Substitutions in a minibinder against a DUF7079 domain-containing protein

The target is a DUF7079 domain-containing protein from Gammaproteobacteria.

Target sequence: MNAQQLVDERGDLWLALAPLWLDREPSERDYVRMVEVVERYDMTLNELEWMFRLEMAPVMSRHQLSIASEWRQFNDRKLMQQLVNHNMRLKGWRRKSWALFSGLTTMMVRHRWNALMNRVTVARGEQV

Starting binder sequence: MTPIEKFIEGSEEAIEKVERTGNLEDLKQLLIELKESFEQKPTELNKELVRNIDKTLKIVDRLQ

This is the structural model for those sequences.
């Protein structure tokens, strides 16, 4: 999969969920917006979990989340480049290594992810 | 810098070395250092992470 395909297939999802790693707790309005974006994708809860673990957490957990002067914003262009570069190389031993580490890389934001996934589950259950 | 942030920063080079050569020693050493950090402050979360690291180290040892 090339860089443009990754941007087309994942870019909006990654940027919508990146605020999970900000230095503030997401508001209810933030979670509503995240659920709306998540539900544009035909992804199971398990697929979302592994996207969180493998596609985002290794990138988002690096020190760029320590945003002392920009508490509510990322540099979206730089972040997208980092996500694309990581995901272009996410195969073979590299993928296996990040999968092994995913409990560690998700530690800081696991509670926020669980809160989001609970809301996704409720939104999907309301259709039943 | 938190212990997990140091681990992630070091992991890129260690993983790249695994891809090139199959040498897992730098990755193993990073896991050991992280484990030792969590053992110094044994919260319930850190105890769970130590167990995860130990499981991972067993896998690494079998691959060597």
């Amino acid at each position: 999969m090339n860089a443009q395909q990754l941007v087309d297939e994942r870019g909006d999802l990654w940027l919508a969920l990146a605020p999970l790693w900000l230095d503030r707790e997401p508001s209810e309005r933030d979670y509503v917006r995240m659920v709306e974006v998540v539900e544009r994708y035909d992804m199971t809860l398990n697929e979302l979990e592994w996207m969180f673990r493998l596609e985002m957490a290794p990138v988002m957990s690096r020190h760029q989340l320590s945003i002392a002067s920009e508490w509510r914003q990322f540099n979206d262009r730089k972040l997208m480049q980092q996500l694309v570069n990581h995901n272009m190389r996410l195969k073979g031993w590299r993928r296996k290594s990040w999968a092994l580490f995913s409990g560690l890389t998700t530690m800081m934001v696991r509670h926020r992810w669980n809160a989001l996934m609970n809301r996704v589950t409720v939104a999907r259950g309301e259709q039943v | 810098m938190t212990p997990i942030e140091k681990f992630i920063e070091g992991s890129e080079e260690a993983i790249e070395k695994v891809e090139r050569t199959g040498n897992l020693e730098d990755l193993k050493q990073l896991l050991i250092e992280l484990k030792e950090s969590f053992e110094q402050k044994p919260t319930e979360l850190n105890k769970e992470l130590v167990r995860n690291i130990d499981k991972t180290l067993k896998i690494v040892d079998r691959l060597q």

All structures and outcomes described here are computed predictions about the interface, and none has been checked by experiment.

1. The first round makes E12R in binder helix 1, where the glutamate forms salt bridges with target R62 and R94. Predicted affinity falls sharply, and the starting design is kept. The variant cannot be placed reliably on the target, so its contacts are unknown. Reversing the charge probably turns attraction to these arginines into repulsion.

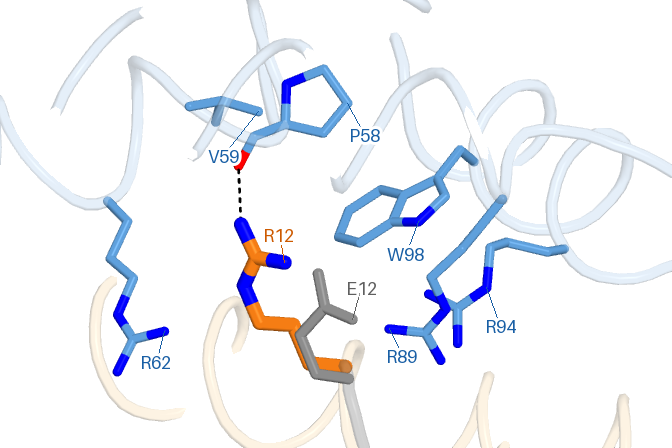
E12R near target R62, R89 and R94, with the old side chain in gray, the new one in orange and target residues in blue. The close-ups each come from a single predicted structure, whose polar contacts are dashed; the description keeps to bonds found in a majority of the models.

2. E12D shortens the same glutamate that pairs with target R62 and R94. Predicted binding is essentially unchanged, and E12 stays. The aspartate loses R62 but keeps the salt bridge to R94 and adds a backbone hydrogen bond with it. Negative charge seems to matter more here than side-chain length.

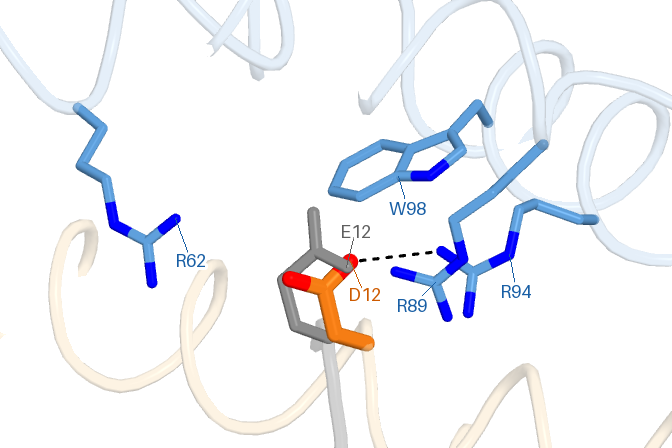
E12D with target R62, R89, R94 and W98.

3. In binder helix 3, I59V trims a side chain that rests against target L100. The substitution is predicted to be tolerated, without benefit, and is not adopted. Valine still reaches L100, which suggests that the missing methyl group contributes little.

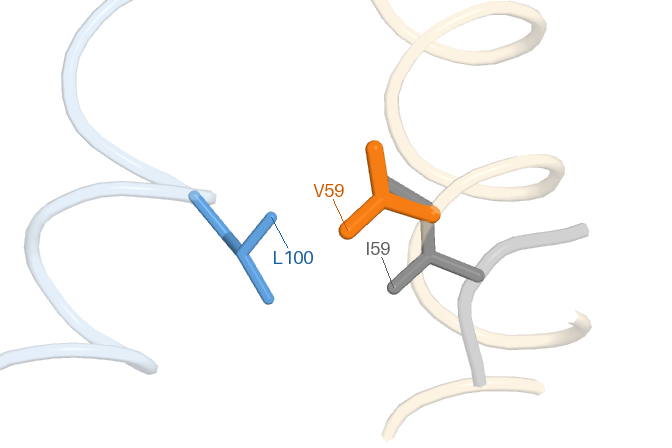
I59V beside target L100.

4. I8L changes the branching of a binder helix 1 residue that contacts target R62 and T105. The variant scores about level with the starting design and is set aside. Leucine keeps R62 and exchanges T105 for target W98, apparently an even trade.

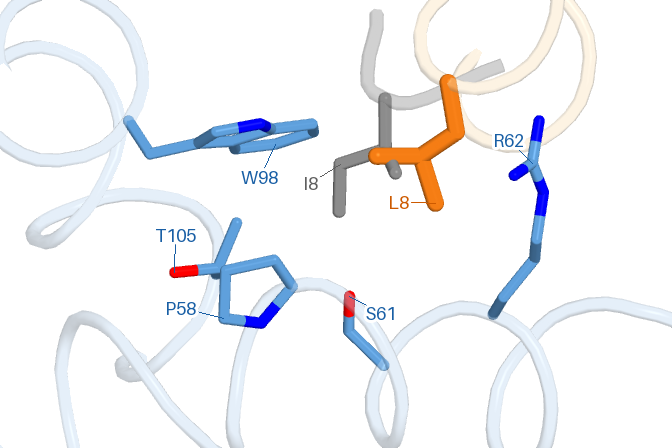
I8L with target R62, W98 and T105.

5. L45I alters a binder helix 3 residue that only grazes target M107. Predicted affinity hardly moves, so L45 is retained. Isoleucine makes the same glancing contact, probably too marginal for branching to matter.

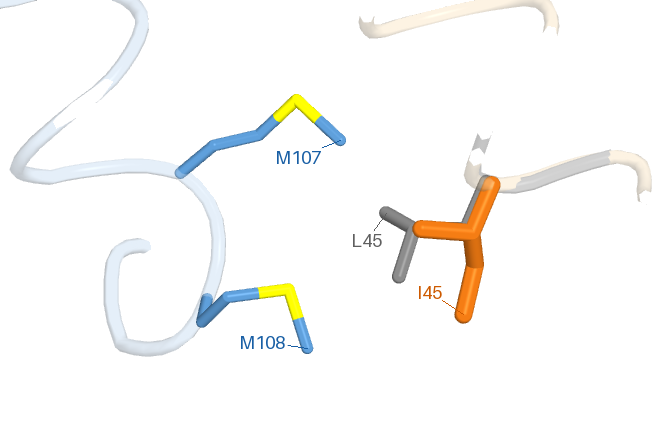
L45I near target M107 and M108, with the old binder laid onto the new pose.

6. In binder helix 2, L27I replaces a leucine lying against target F101. Predicted binding is improved, and this variant becomes the best design so far. Isoleucine keeps the F101 contact, while binder V60 now meets target L100. The altered branching may help the helices settle against this nonpolar patch.

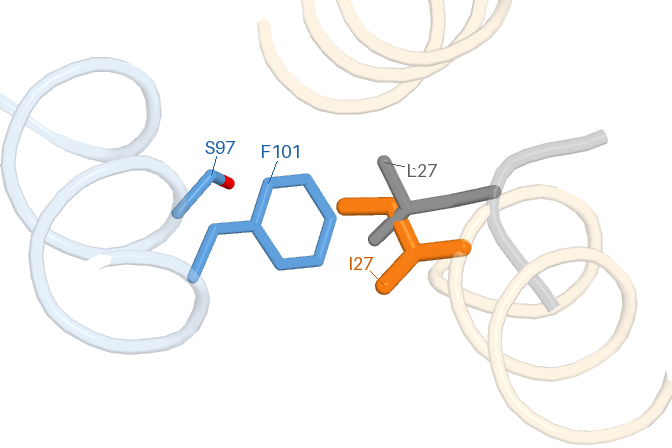
L27I with target S97 and F101.

7. On the L27I background, K41N changes a binder loop residue with no persistent target contact. The substitution is expected neither to help nor to hurt and is left out. Asparagine also stays off the target, which likely explains the result, although binder L24 picks up a contact with target W93.

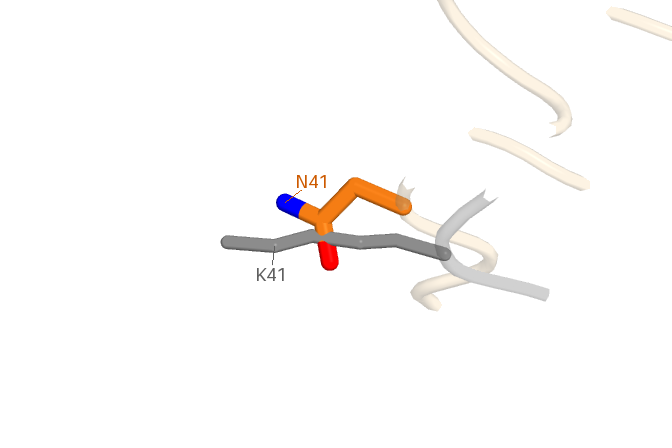
K41N, with no target residue near enough to be drawn.

8. I8Y puts an aromatic ring in place of the isoleucine, which now touches target R62 and L65. The variant scores above the best design so far, and I8Y/L27I is carried forward. Tyrosine preserves those contacts, reaches target W98 and hydrogen bonds to target S61. Leucine also reached W98 without benefit, so the hydroxyl or the broader ring is the likelier source of the gain.

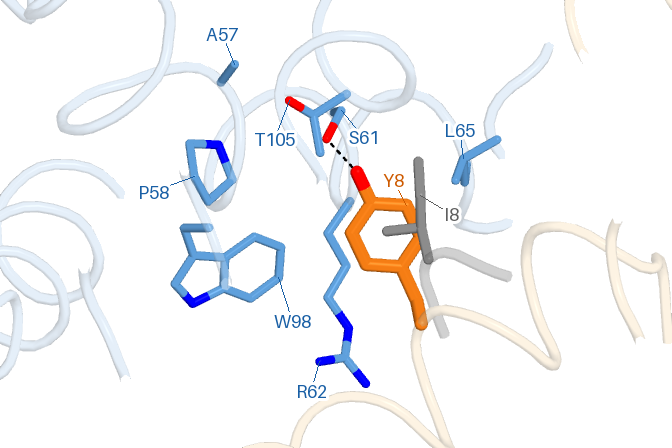
I8Y among target S61, R62, L65 and W98.

9. S11D adds a charge to binder helix 1, where serine lightly brushes target W98 and F101. Predicted binding is reduced, and the substitution is dropped. Aspartate forms a salt bridge with target R62, but binder Y8 loses target W98 and binder L45 loses target M108. The lost packing, or the cost of desolvating a carboxylate beside aromatic rings, may outweigh the new pairing.

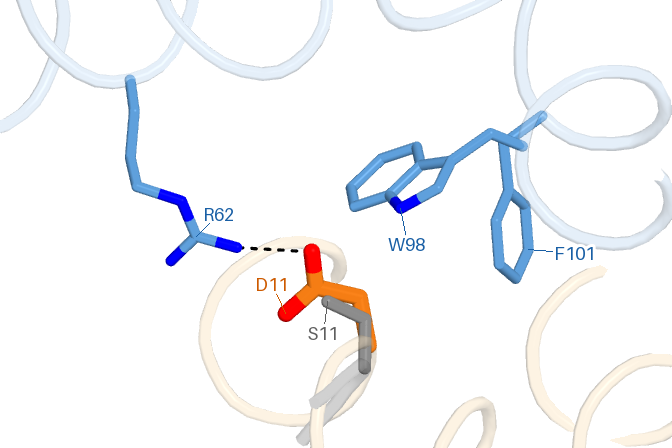
S11D with target R62, W98 and F101.

10. G22S gives a side chain to a binder loop glycine at the fringe of target W93. Predicted affinity holds roughly steady, and G22 remains. Serine both contacts W93 and hydrogen bonds to it. Any benefit may be offset by losing glycine's backbone freedom in the loop.

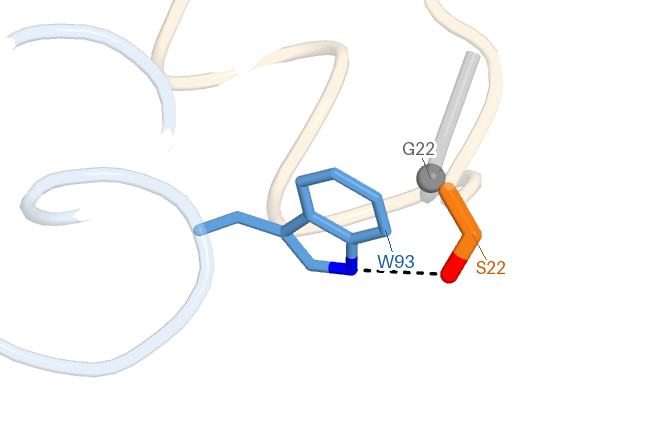
G22S beside target W93.

11. L24F enlarges a binder helix 2 residue that sits against target W93. This is predicted to be damaging and is not kept. Phenylalanine still contacts W93, and binder L45 gains target M107, so the contacts do not account for the decline.

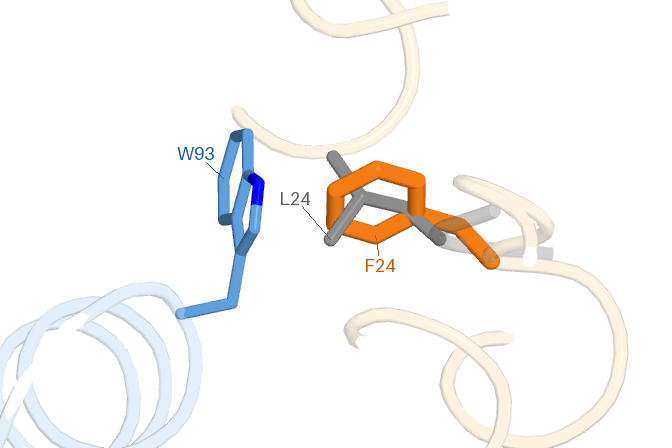
L24F beside target W93.

12. Farther along binder helix 2, L34F replaces the leucine that meets target L104. The variant scores below the best design so far and is discarded. Phenylalanine makes no lasting target contact, and gains elsewhere, including a salt bridge from binder E12 to target R62, do not compensate. The ring probably fits poorly in the space that leucine fills.

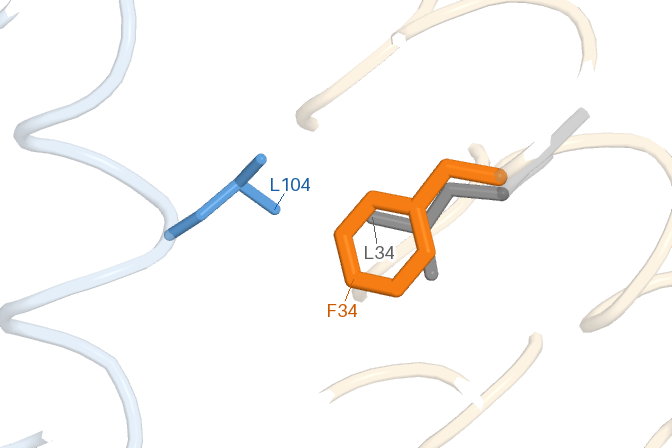
L34F near target L104.

13. F7W expands a binder helix 1 ring that spans target F101 and L104. The substitution is expected to hurt, so F7 stays. Tryptophan holds F101 but loses L104, suggesting that the larger indole cannot lie across this patch as phenylalanine does.

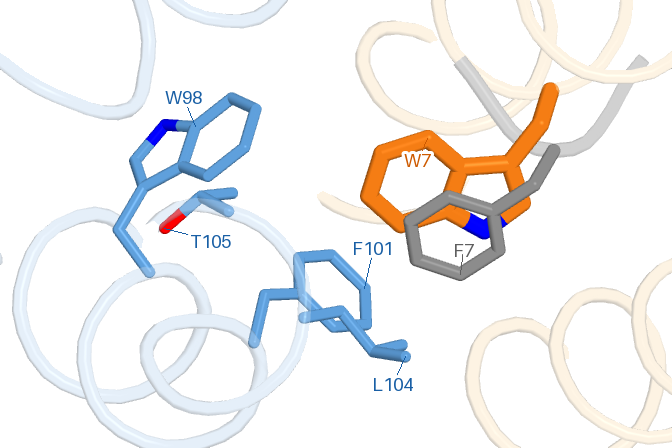
F7W with target W98, F101, L104 and T105.

14. E12Y replaces the glutamate, whose salt bridges in the best design so far are with target R89 and R94. Predicted binding is greatly reduced, and E12 is retained. Tyrosine lies against target R62 and W98 but cannot form salt bridges, and a new one from binder E9 to target R62 does not rescue it. Together with E12R and E12D, this points to a need for negative charge at position 12.

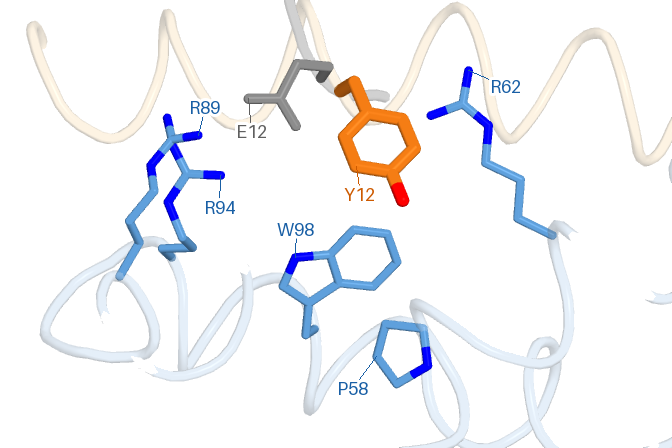
E12Y with target R62, R89, R94 and W98.

15. L31I shifts the branch point of another binder helix 2 leucine in contact with target F101. Predicted affinity falls, and L31 is kept. Isoleucine still touches F101, and the contacts offer no clear explanation. The same exchange was favorable at position 27, so its effect seems to depend on local geometry.

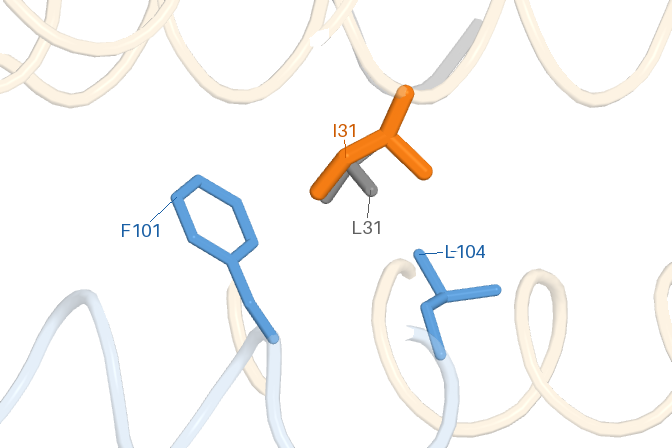
L31I with target F101 and L104.

16. I4T places a smaller, polar residue early in binder helix 1, where isoleucine leans on target L65. Predicted binding is about unchanged, and the substitution is not taken up. Threonine has no stable target contact, while binder Y8 gains packing against target S61. The isoleucine's contact appears dispensable or easily offset.

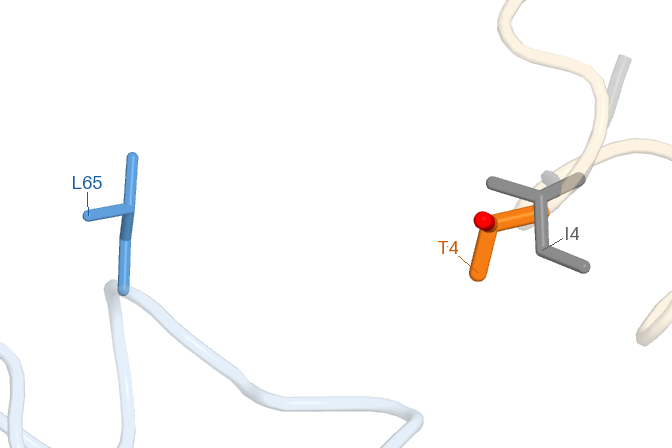
I4T near target L65.

17. V18S introduces a hydroxyl in binder helix 1, where valine rests on target W93. The variant scores far above the best design so far and replaces it. Serine stays against W93 and adds a hydrogen bond to it. Elsewhere, binder Y8 hydrogen bonds to the backbone of target P58, and binder S11 packs against target W98. A small polar partner may satisfy the indole NH of W93 while letting the helix sit closer.

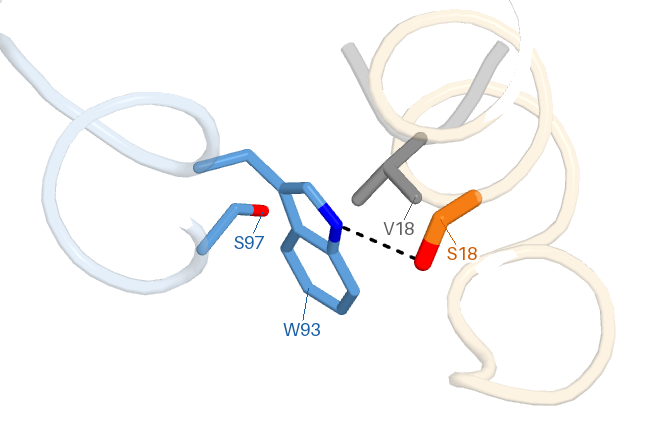
V18S with target W93 and S97.

The best design overall is I8Y/V18S/L27I. Its interface is modelled with confidence, and its predicted binding is greatly improved over that of the starting design.

Final binder sequence: MTPIEKFYEGSEEAIEKSERTGNLEDIKQLLIELKESFEQKPTELNKELVRNIDKTLKIVDRLQ

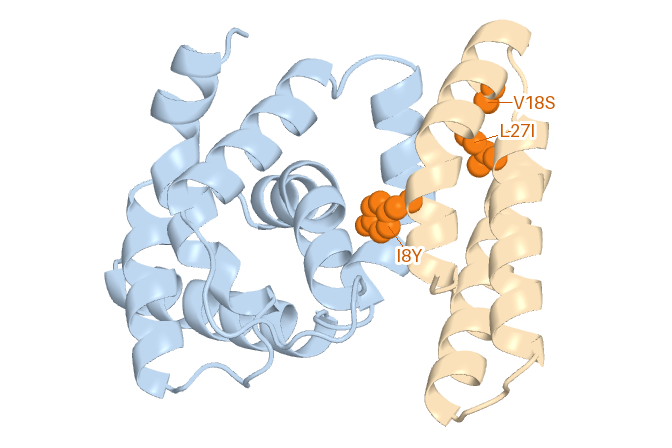
The final complex, with the target in pale blue, the binder in pale orange and the I8Y/V18S/L27I side chains as orange spheres.

The predictions favor a binder that covers the target's nonpolar surface with closely fitted side chains. Binder F7, I15, I27, L31 and L34 carry the packing around target W98, F101 and L104. Binder L24 meets target W93 and L100, and helix 3 reaches target L100, M107 and M108, with binder N52 hydrogen bonding to the target backbone. Among the residues compared, phenylalanine is preferred at binder position 7, isoleucine at 27 and leucine at 24, 31 and 34. The roles of I15 and N52 rest on modelled contacts alone.

Around this packing, the predictions favor an acidic residue at binder position 12 facing target R94 and nearby arginines, a tyrosine at 8 that both packs and hydrogen bonds, and a small hydroxyl side chain at 18 beside target W93. They disfavor a basic or aromatic residue at 12, aspartate at 11, bulkier rings at 7, 24 and 34, and isoleucine at 31. The substitutions tried at 4, 22, 41, 45 and 59 make little predicted difference.